# A nanobody against a cyclophilin TM1367-like protein

## The starting design and its footprint

The starting design was a 113-residue nanobody (VHH) set against a cyclophilin TM1367-like domain-containing protein from Nitrososphaerota, whose sequence here may be a single domain. Every structure and every effect on binding below was computed, not measured. Residues are numbered sequentially along each chain, without an antibody numbering scheme.

Target: MRKAVSLEFSELHEKVIIELDDSQSPKTVRAIINNLPIKVTVNRWGDELYTDETPVKAGEENAKSVVSLLDVAYWPEGSALCFFYGLTPISKQGKILPYSPVNIIGRIMSKPTANIQEFLKSVEKTHVSNKVPVTLSQL

Starting design: QVQLQESGGGLVQAGGSLRLSCAASGNIKFLNIMGWYRQAPGKEREFVAAINRGGEAHYADSVKGRFTISRDNAKNTVYLQMNSLKPEDTAVYYCASGKPWYWGQGTQVTVSS

The binder's CDR3 lay across an aromatic patch. Its K99 rested against target W45, Y50, W75 and Y99 and formed a salt bridge with target E48, while its P100 and W101 also met target Y50. In CDR1, K29 paired with target E53, and I33 touched target W75, E77 and Y99. In CDR2, A50 and H58 leaned on target Y99. The framework took part too, with Y37 hydrogen-bonded to target W45, F47 against target P89 and I90, and R45, Y94 and W103 around target H127.

## CDR1 and CDR3 near target E53 and Y50

Step 1 combined K29→L and P100→T. The lysine had formed the salt bridge to target E53, and the proline had lain against target Y50 with a backbone hydrogen bond to it. The double mutant was a better predicted binder and became the current lead.

The pose shifted. Binder T100 kept the backbone bond and added a side-chain hydrogen bond to target Y50, while L29 settled against target E77. Binder F30 gained contact with target W75, E77 and G78, and I33 lost target W75 and E77. The added hydrogen bond may have helped, but this step alone could not apportion the credit.

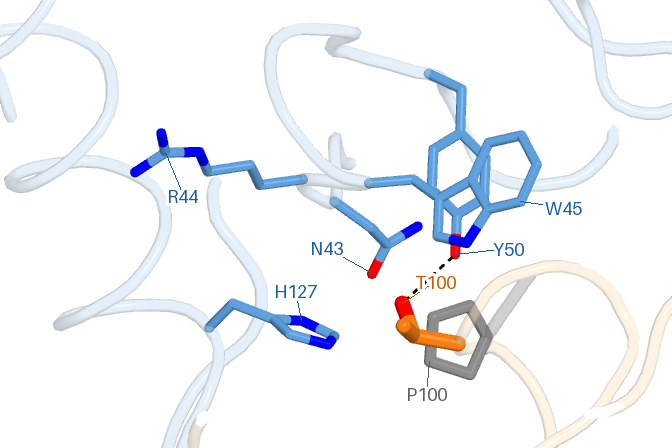
P100→T beside target N43, R44, W45 and Y50, with the old side chain in gray, the new one in orange and target residues in blue. In every panel, a dashed line is a polar contact in that particular model; the description keeps to bonds found in a majority of the models.

## CDR2 at the target's I90 loop

Step 2 made H58→Y, replacing a histidine that touched target I90 and hydrogen-bonded to its backbone. The calculation disfavored the change. The tyrosine reached target I90 and K92 without making that bond, and binder F30 lost its hold on target W75, E77 and G78. The longer side chain probably could not put a polar group where the histidine had.

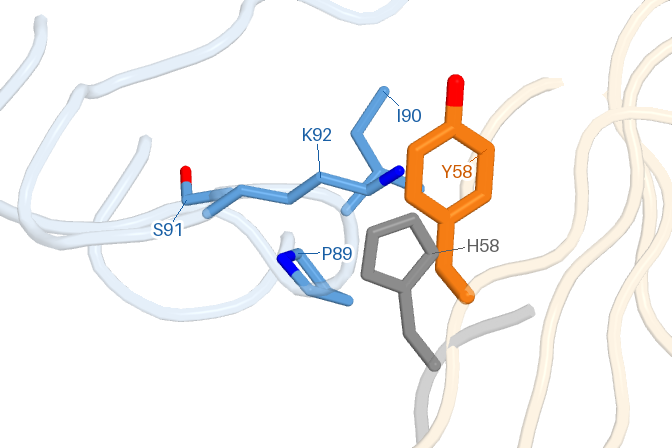
H58→Y against the target loop from P89 to K92.

## CDR3 on the aromatic patch

In step 3, T100→V replaced the threonine that bonded to target Y50 through both backbone and side chain. This variant was expected to be a much weaker binder, and no reliable pose emerged. Valine has nearly the shape of threonine, with a methyl in place of the hydroxyl, so the result points to the hydroxyl as the useful feature.

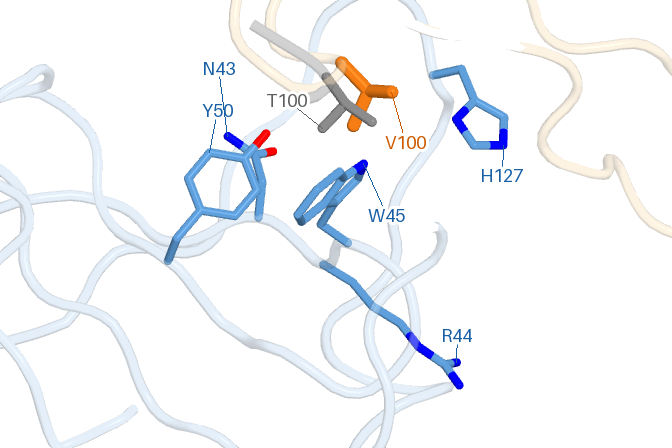
T100→V among target N43, R44, W45 and Y50.

Step 4 tried G98→L, where the glycine had made a backbone hydrogen bond to target Y99. The result was a far poorer predicted binder that could not be placed with confidence. Leucine may have suited the local space or loop conformation badly, though there were no contacts to confirm this.

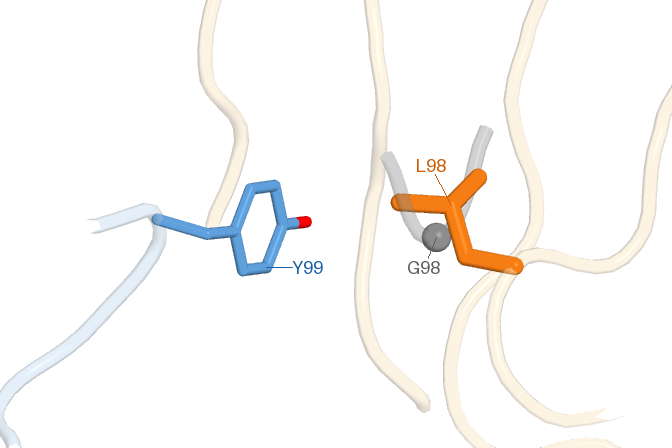
G98→L near target Y99.

The mutation in step 5 was W101→R. The tryptophan had spread across target Y50, D52, W75, G78 and A80 and hydrogen-bonded to D52. Arginine was disfavored by the calculation. It made only a backbone hydrogen bond to target Y50, with no salt bridge to D52, and binder F30 lost contacts as well. A flexible, charged chain was apparently no substitute for the broad indole ring.

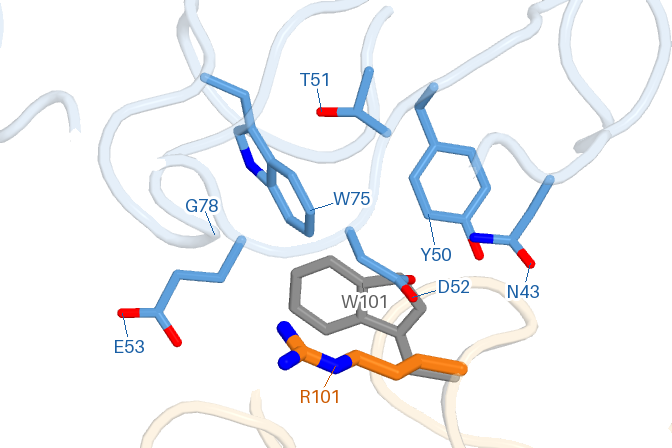
W101→R with target Y50, D52, W75 and G78.

## Around target W45, Y50 and Y99

Step 6 introduced A50→I in CDR2, where the alanine only grazed target I90. The variant was expected to be a stronger binder and took over as the current lead, now carrying L29, I50 and T100.

The isoleucine nestled against target W45 and Y99, and the pose moved again. Binder I33 regained target W75, and new backbone hydrogen bonds joined binder G98 to target Y50 and binder T100 to target N43. Binder F30 gave up its contacts with target W75, E77 and G78. A medium-sized aliphatic side chain likely filled space beside the aromatic rings that alanine had left empty.

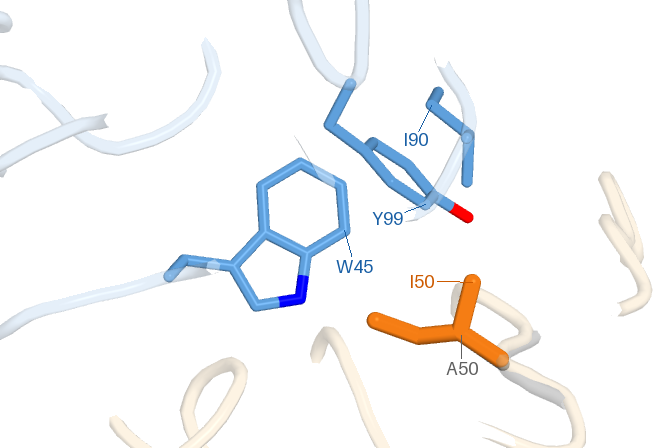
A50→I near target W45, I90 and Y99, with the old binder laid onto the new pose.

Step 7 put I50→W at that same site against target W45 and Y99. The calculation strongly disfavored it and gave no dependable pose. Tryptophan was probably too bulky for the space.

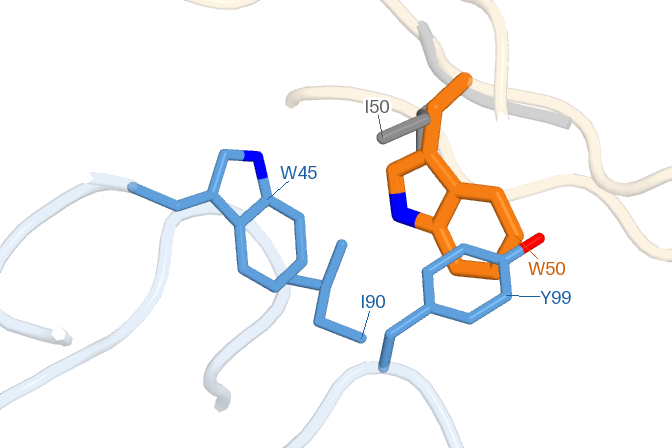
I50→W near target W45, I90 and Y99, with the variant laid onto the earlier design's pose.

Step 8 was T100→P. In the current lead, the threonine bonded to target N43 and Y50 through backbone and side chain, and also to the backbone of target R44. Restoring proline gave a much poorer predicted binder. It only brushed target Y50, binder G98 lost its bond to that residue, and binder E44 came close to the like-charged target E124. Proline has neither a hydroxyl nor a backbone NH, which plausibly explains the collapse of the network.

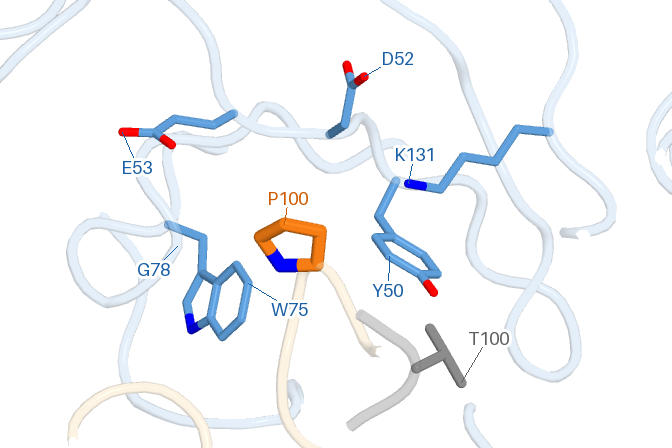
T100→P near target Y50, D52 and W75, with the old binder laid onto the new pose.

In step 9, I50→Y again replaced the isoleucine lying against target W45 and Y99. This design was expected to be a far weaker binder, with no trustworthy placement. Together with the tryptophan result, it suggested that the site accepts a branched aliphatic group but not a large ring.

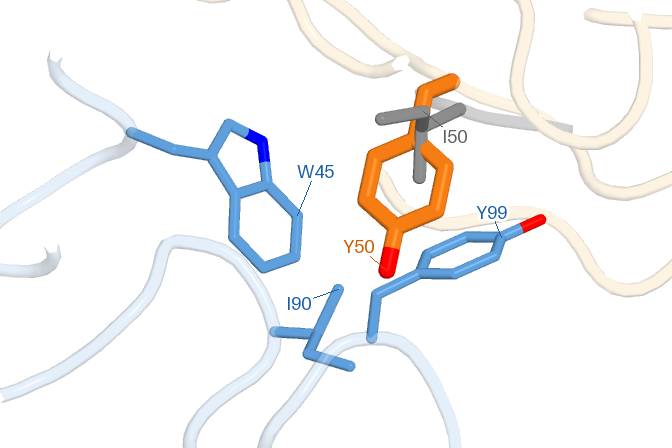
I50→Y beside target W45, I90 and Y99.

Step 10 tested T100→I on the threonine bonded to target N43, R44 and Y50. It was heavily disfavored by the calculation, and its pose was uncertain. Like valine, isoleucine keeps threonine's branching and drops the hydroxyl, so hydrophobic bulk seemed unable to replace the hydrogen bonds.

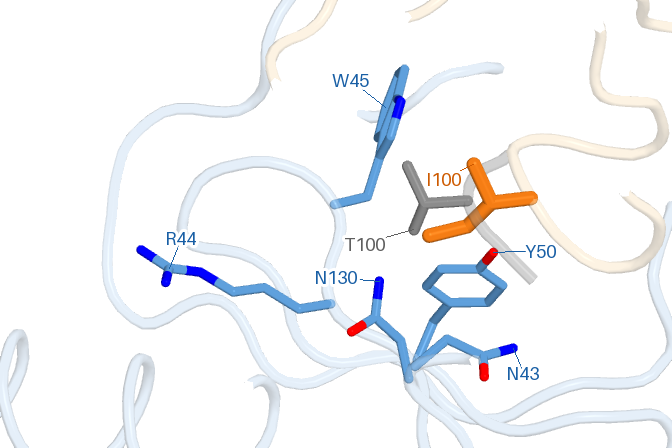
T100→I among target N43, R44, W45 and Y50.

## CDR1 and its neighbors near target W75, Y99 and E53

Step 11 made I33→L, where the isoleucine rested on target W75 and Y99. Predicted binding was essentially unchanged, and the current lead kept I33. Leucine touched the same residues, as might be expected of an isomer, although binder I50 lost contact with target W45.

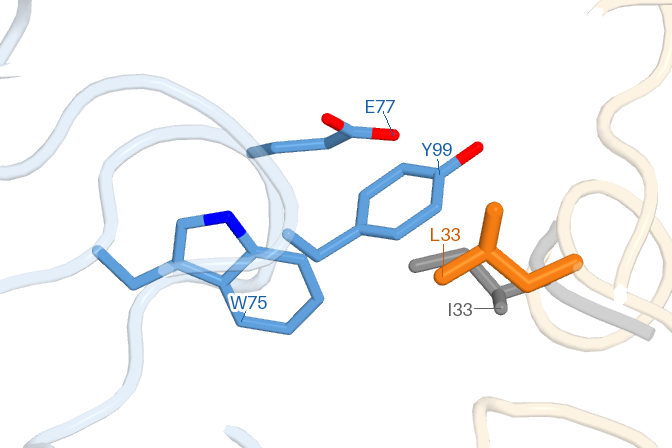
I33→L with target W75, E77 and Y99.

Step 12 paired N52→W with K99→R. The asparagine had scarcely reached target Y99, whereas the lysine had run along target W45, Y50 and W75 and formed the salt bridge to target E48. The pair made a far poorer predicted binder, for which no convincing pose was found. Arginine keeps the charge but has a wider tip that may fit badly among the rings, and tryptophan adds considerable bulk. Either mutation, or both, could have been responsible.

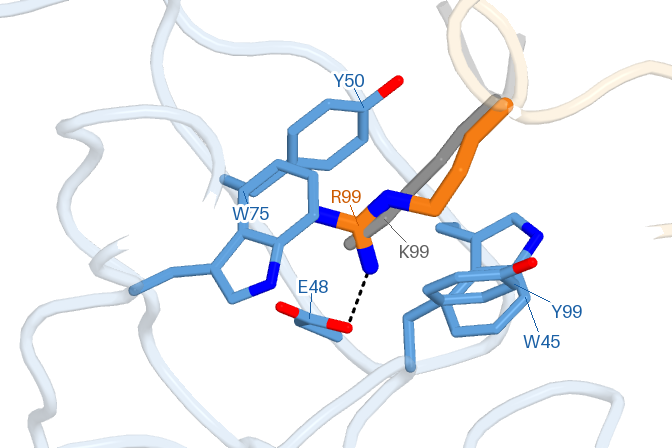
K99→R among target W45, E48, Y50, W75 and Y99.

In step 13, L29→K restored the starting residue where the leucine now made only glancing contact with target E53. The calculation favored the lysine, and this design, with K29, I50 and T100, became the current lead. The salt bridge to target E53 returned, and a positive charge probably suits that acidic neighbor better than a hydrocarbon does. This also suggested that the gain in step 1 had come from T100, although the pose had changed since then.

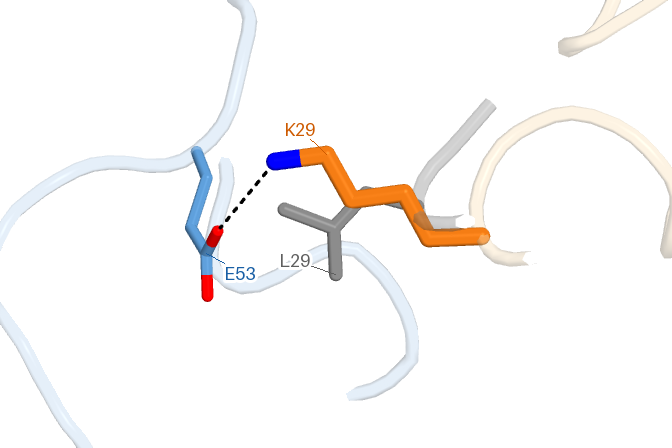
L29→K next to target E53.

Step 14 brought I33→T to the contact with target W75 and Y99. The variant was expected to be a much weaker binder. Threonine hydrogen-bonded to target E77 and, through its backbone, to target Y99, but no longer touched W75. The salt bridges from binder E44 to target K121 and from binder R45 to target E124 were lost, and binder K29 approached the like-charged target K57. The new hydrogen bonds apparently did not repay the loss of nonpolar contact and the wider disturbance.

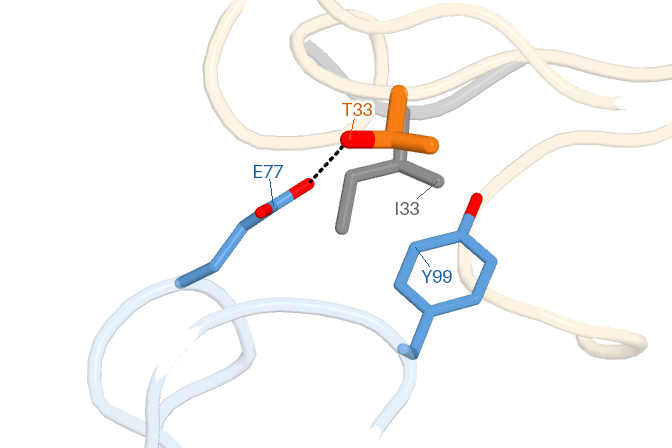
I33→T near target E77 and Y99, with the old binder laid onto the new pose.

Step 15 made N52→F, replacing the asparagine at the fringe of target Y99. It was strongly disfavored by the calculation. The phenylalanine did lie against Y99, but binder I50 lost target W45 and Y99, and binder I33 lost target W75. The ring seems to have displaced more useful neighbors. By analogy, W52 might have been enough to cause the loss in step 12, which leaves the effect of R99 open.

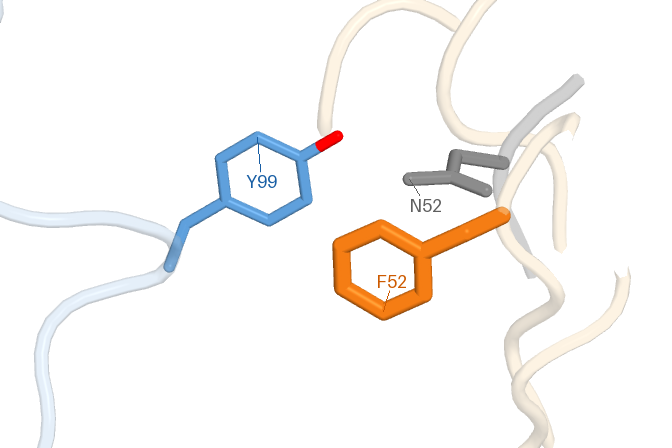
N52→F beside target Y99.

## CDR3 and CDR1 across target Y50 and W75

Step 16 repeated T100→P, now with K29 present, removing the threonine bonded to target N43, R44 and Y50. Once more the result was a far poorer predicted binder. This time proline kept contact and a backbone bond with target Y50, but the links to N43 and R44 disappeared. So did the binder's R45 salt bridge, its G98 backbone bond and its I50 contact with target W45. Touching Y50 was evidently not enough without the polar network.

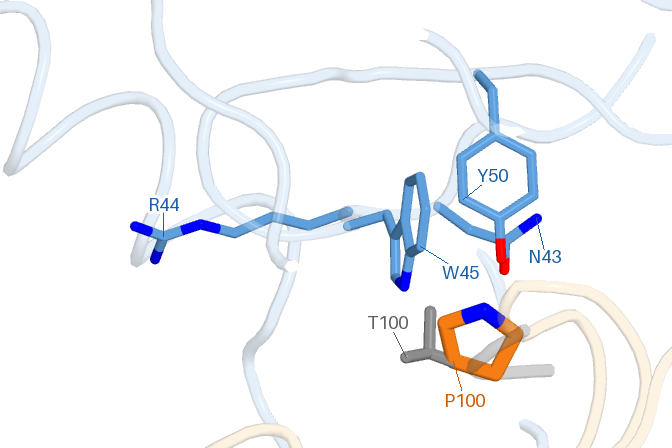
T100→P with target N43, R44, W45 and Y50.

Step 17 likewise repeated I33→L with K29 present, at the contact with target W75 and Y99. Here the variant was expected to be a weaker binder. Leucine again touched both rings, and binder I50 again lost target W45, but binder R45 also lost its salt bridge to target E124. That extra loss may explain the difference from step 11, since the contacts at position 33 itself do not.

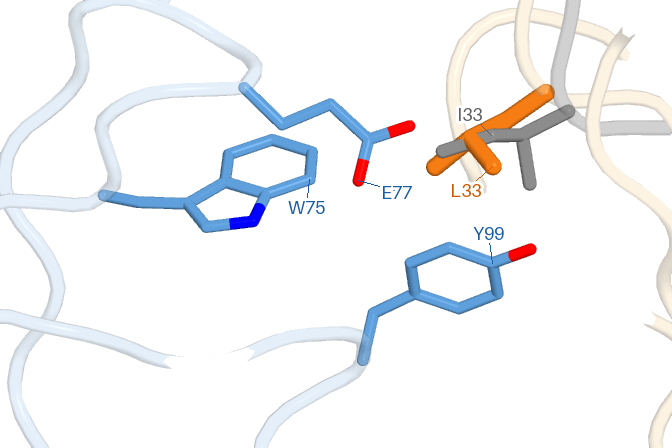
I33→L near target W75, E77 and Y99.

Step 18 combined K29→L and G98→Y. The lysine had paired with target E53, and the glycine had made a backbone hydrogen bond to target Y50. The calculation disfavored the combination, so the current lead stood.

Binder Y98 kept the backbone bond, touched target Y50, D52 and W75, and hydrogen-bonded to the backbone of target T51. Binder L29 hardly reached target E53, binder N32 lost its bond to target E77, and the R45 salt bridge broke. Step 13 had already shown leucine to be less favorable at position 29, so the tyrosine cannot be assigned the blame. Its fit showed that, in this pose at least, position 98 could hold a large side chain.

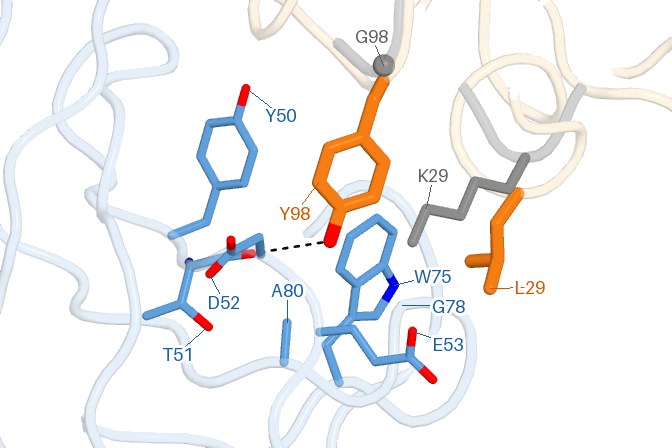
G98→Y and K29→L with target Y50, T51, D52, E53 and W75.

## What the target wants from a binder

The best design overall came from step 13 and differed from the start only by A50→I and P100→T. It was expected to be a far stronger binder than the starting design, and its interface was modelled with confidence.

Final design: QVQLQESGGGLVQAGGSLRLSCAASGNIKFLNIMGWYRQAPGKEREFVAIINRGGEAHYADSVKGRFTISRDNAKNTVYLQMNSLKPEDTAVYYCASGKTWYWGQGTQVTVSS

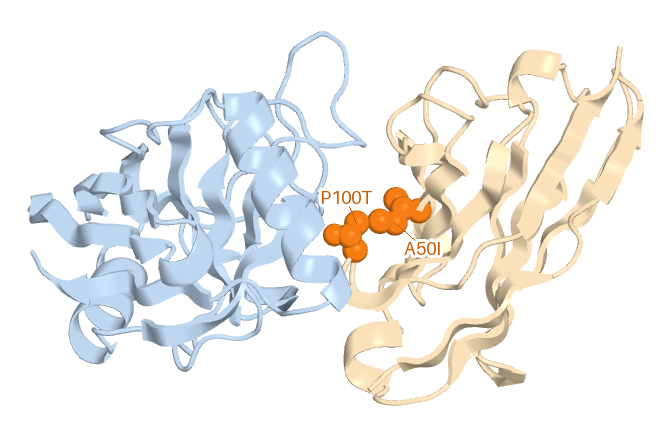
The whole final complex, with the target in pale blue, the binder in pale orange and the side chains that differ from the start as orange spheres.

The predictions favored a CDR3 that combined hydrogen bonding with cover for the aromatic patch. Binder position 100 needed threonine's small, hydroxyl-bearing side chain to engage target N43, R44 and Y50; valine, isoleucine and proline were all strongly disfavored. Tryptophan was preferred to arginine at 101, and in the final pose it lay against target N43, Y50, D52 and H127. Binder K99 spanned target W45, Y50 and W75 and paired with E48, though it was never varied alone.

Beside that core, the calculation favored isoleucine at binder position 50, against target W45 and Y99, and at 33, against target W75 and Y99. Leucine at 33 was at best neutral. At the edges, it preferred lysine at 29 for target E53 and histidine at 58 for target I90. Framework residues E44 and R45 paired with target K121 and E124, and several poorer predicted binders lost the R45 link.

The predictions argued against large rings at binder positions 50 and 52, threonine at 33 and leucine at 98. More broadly, they disfavored mutations that gained a local contact while pulling neighboring residues off the target.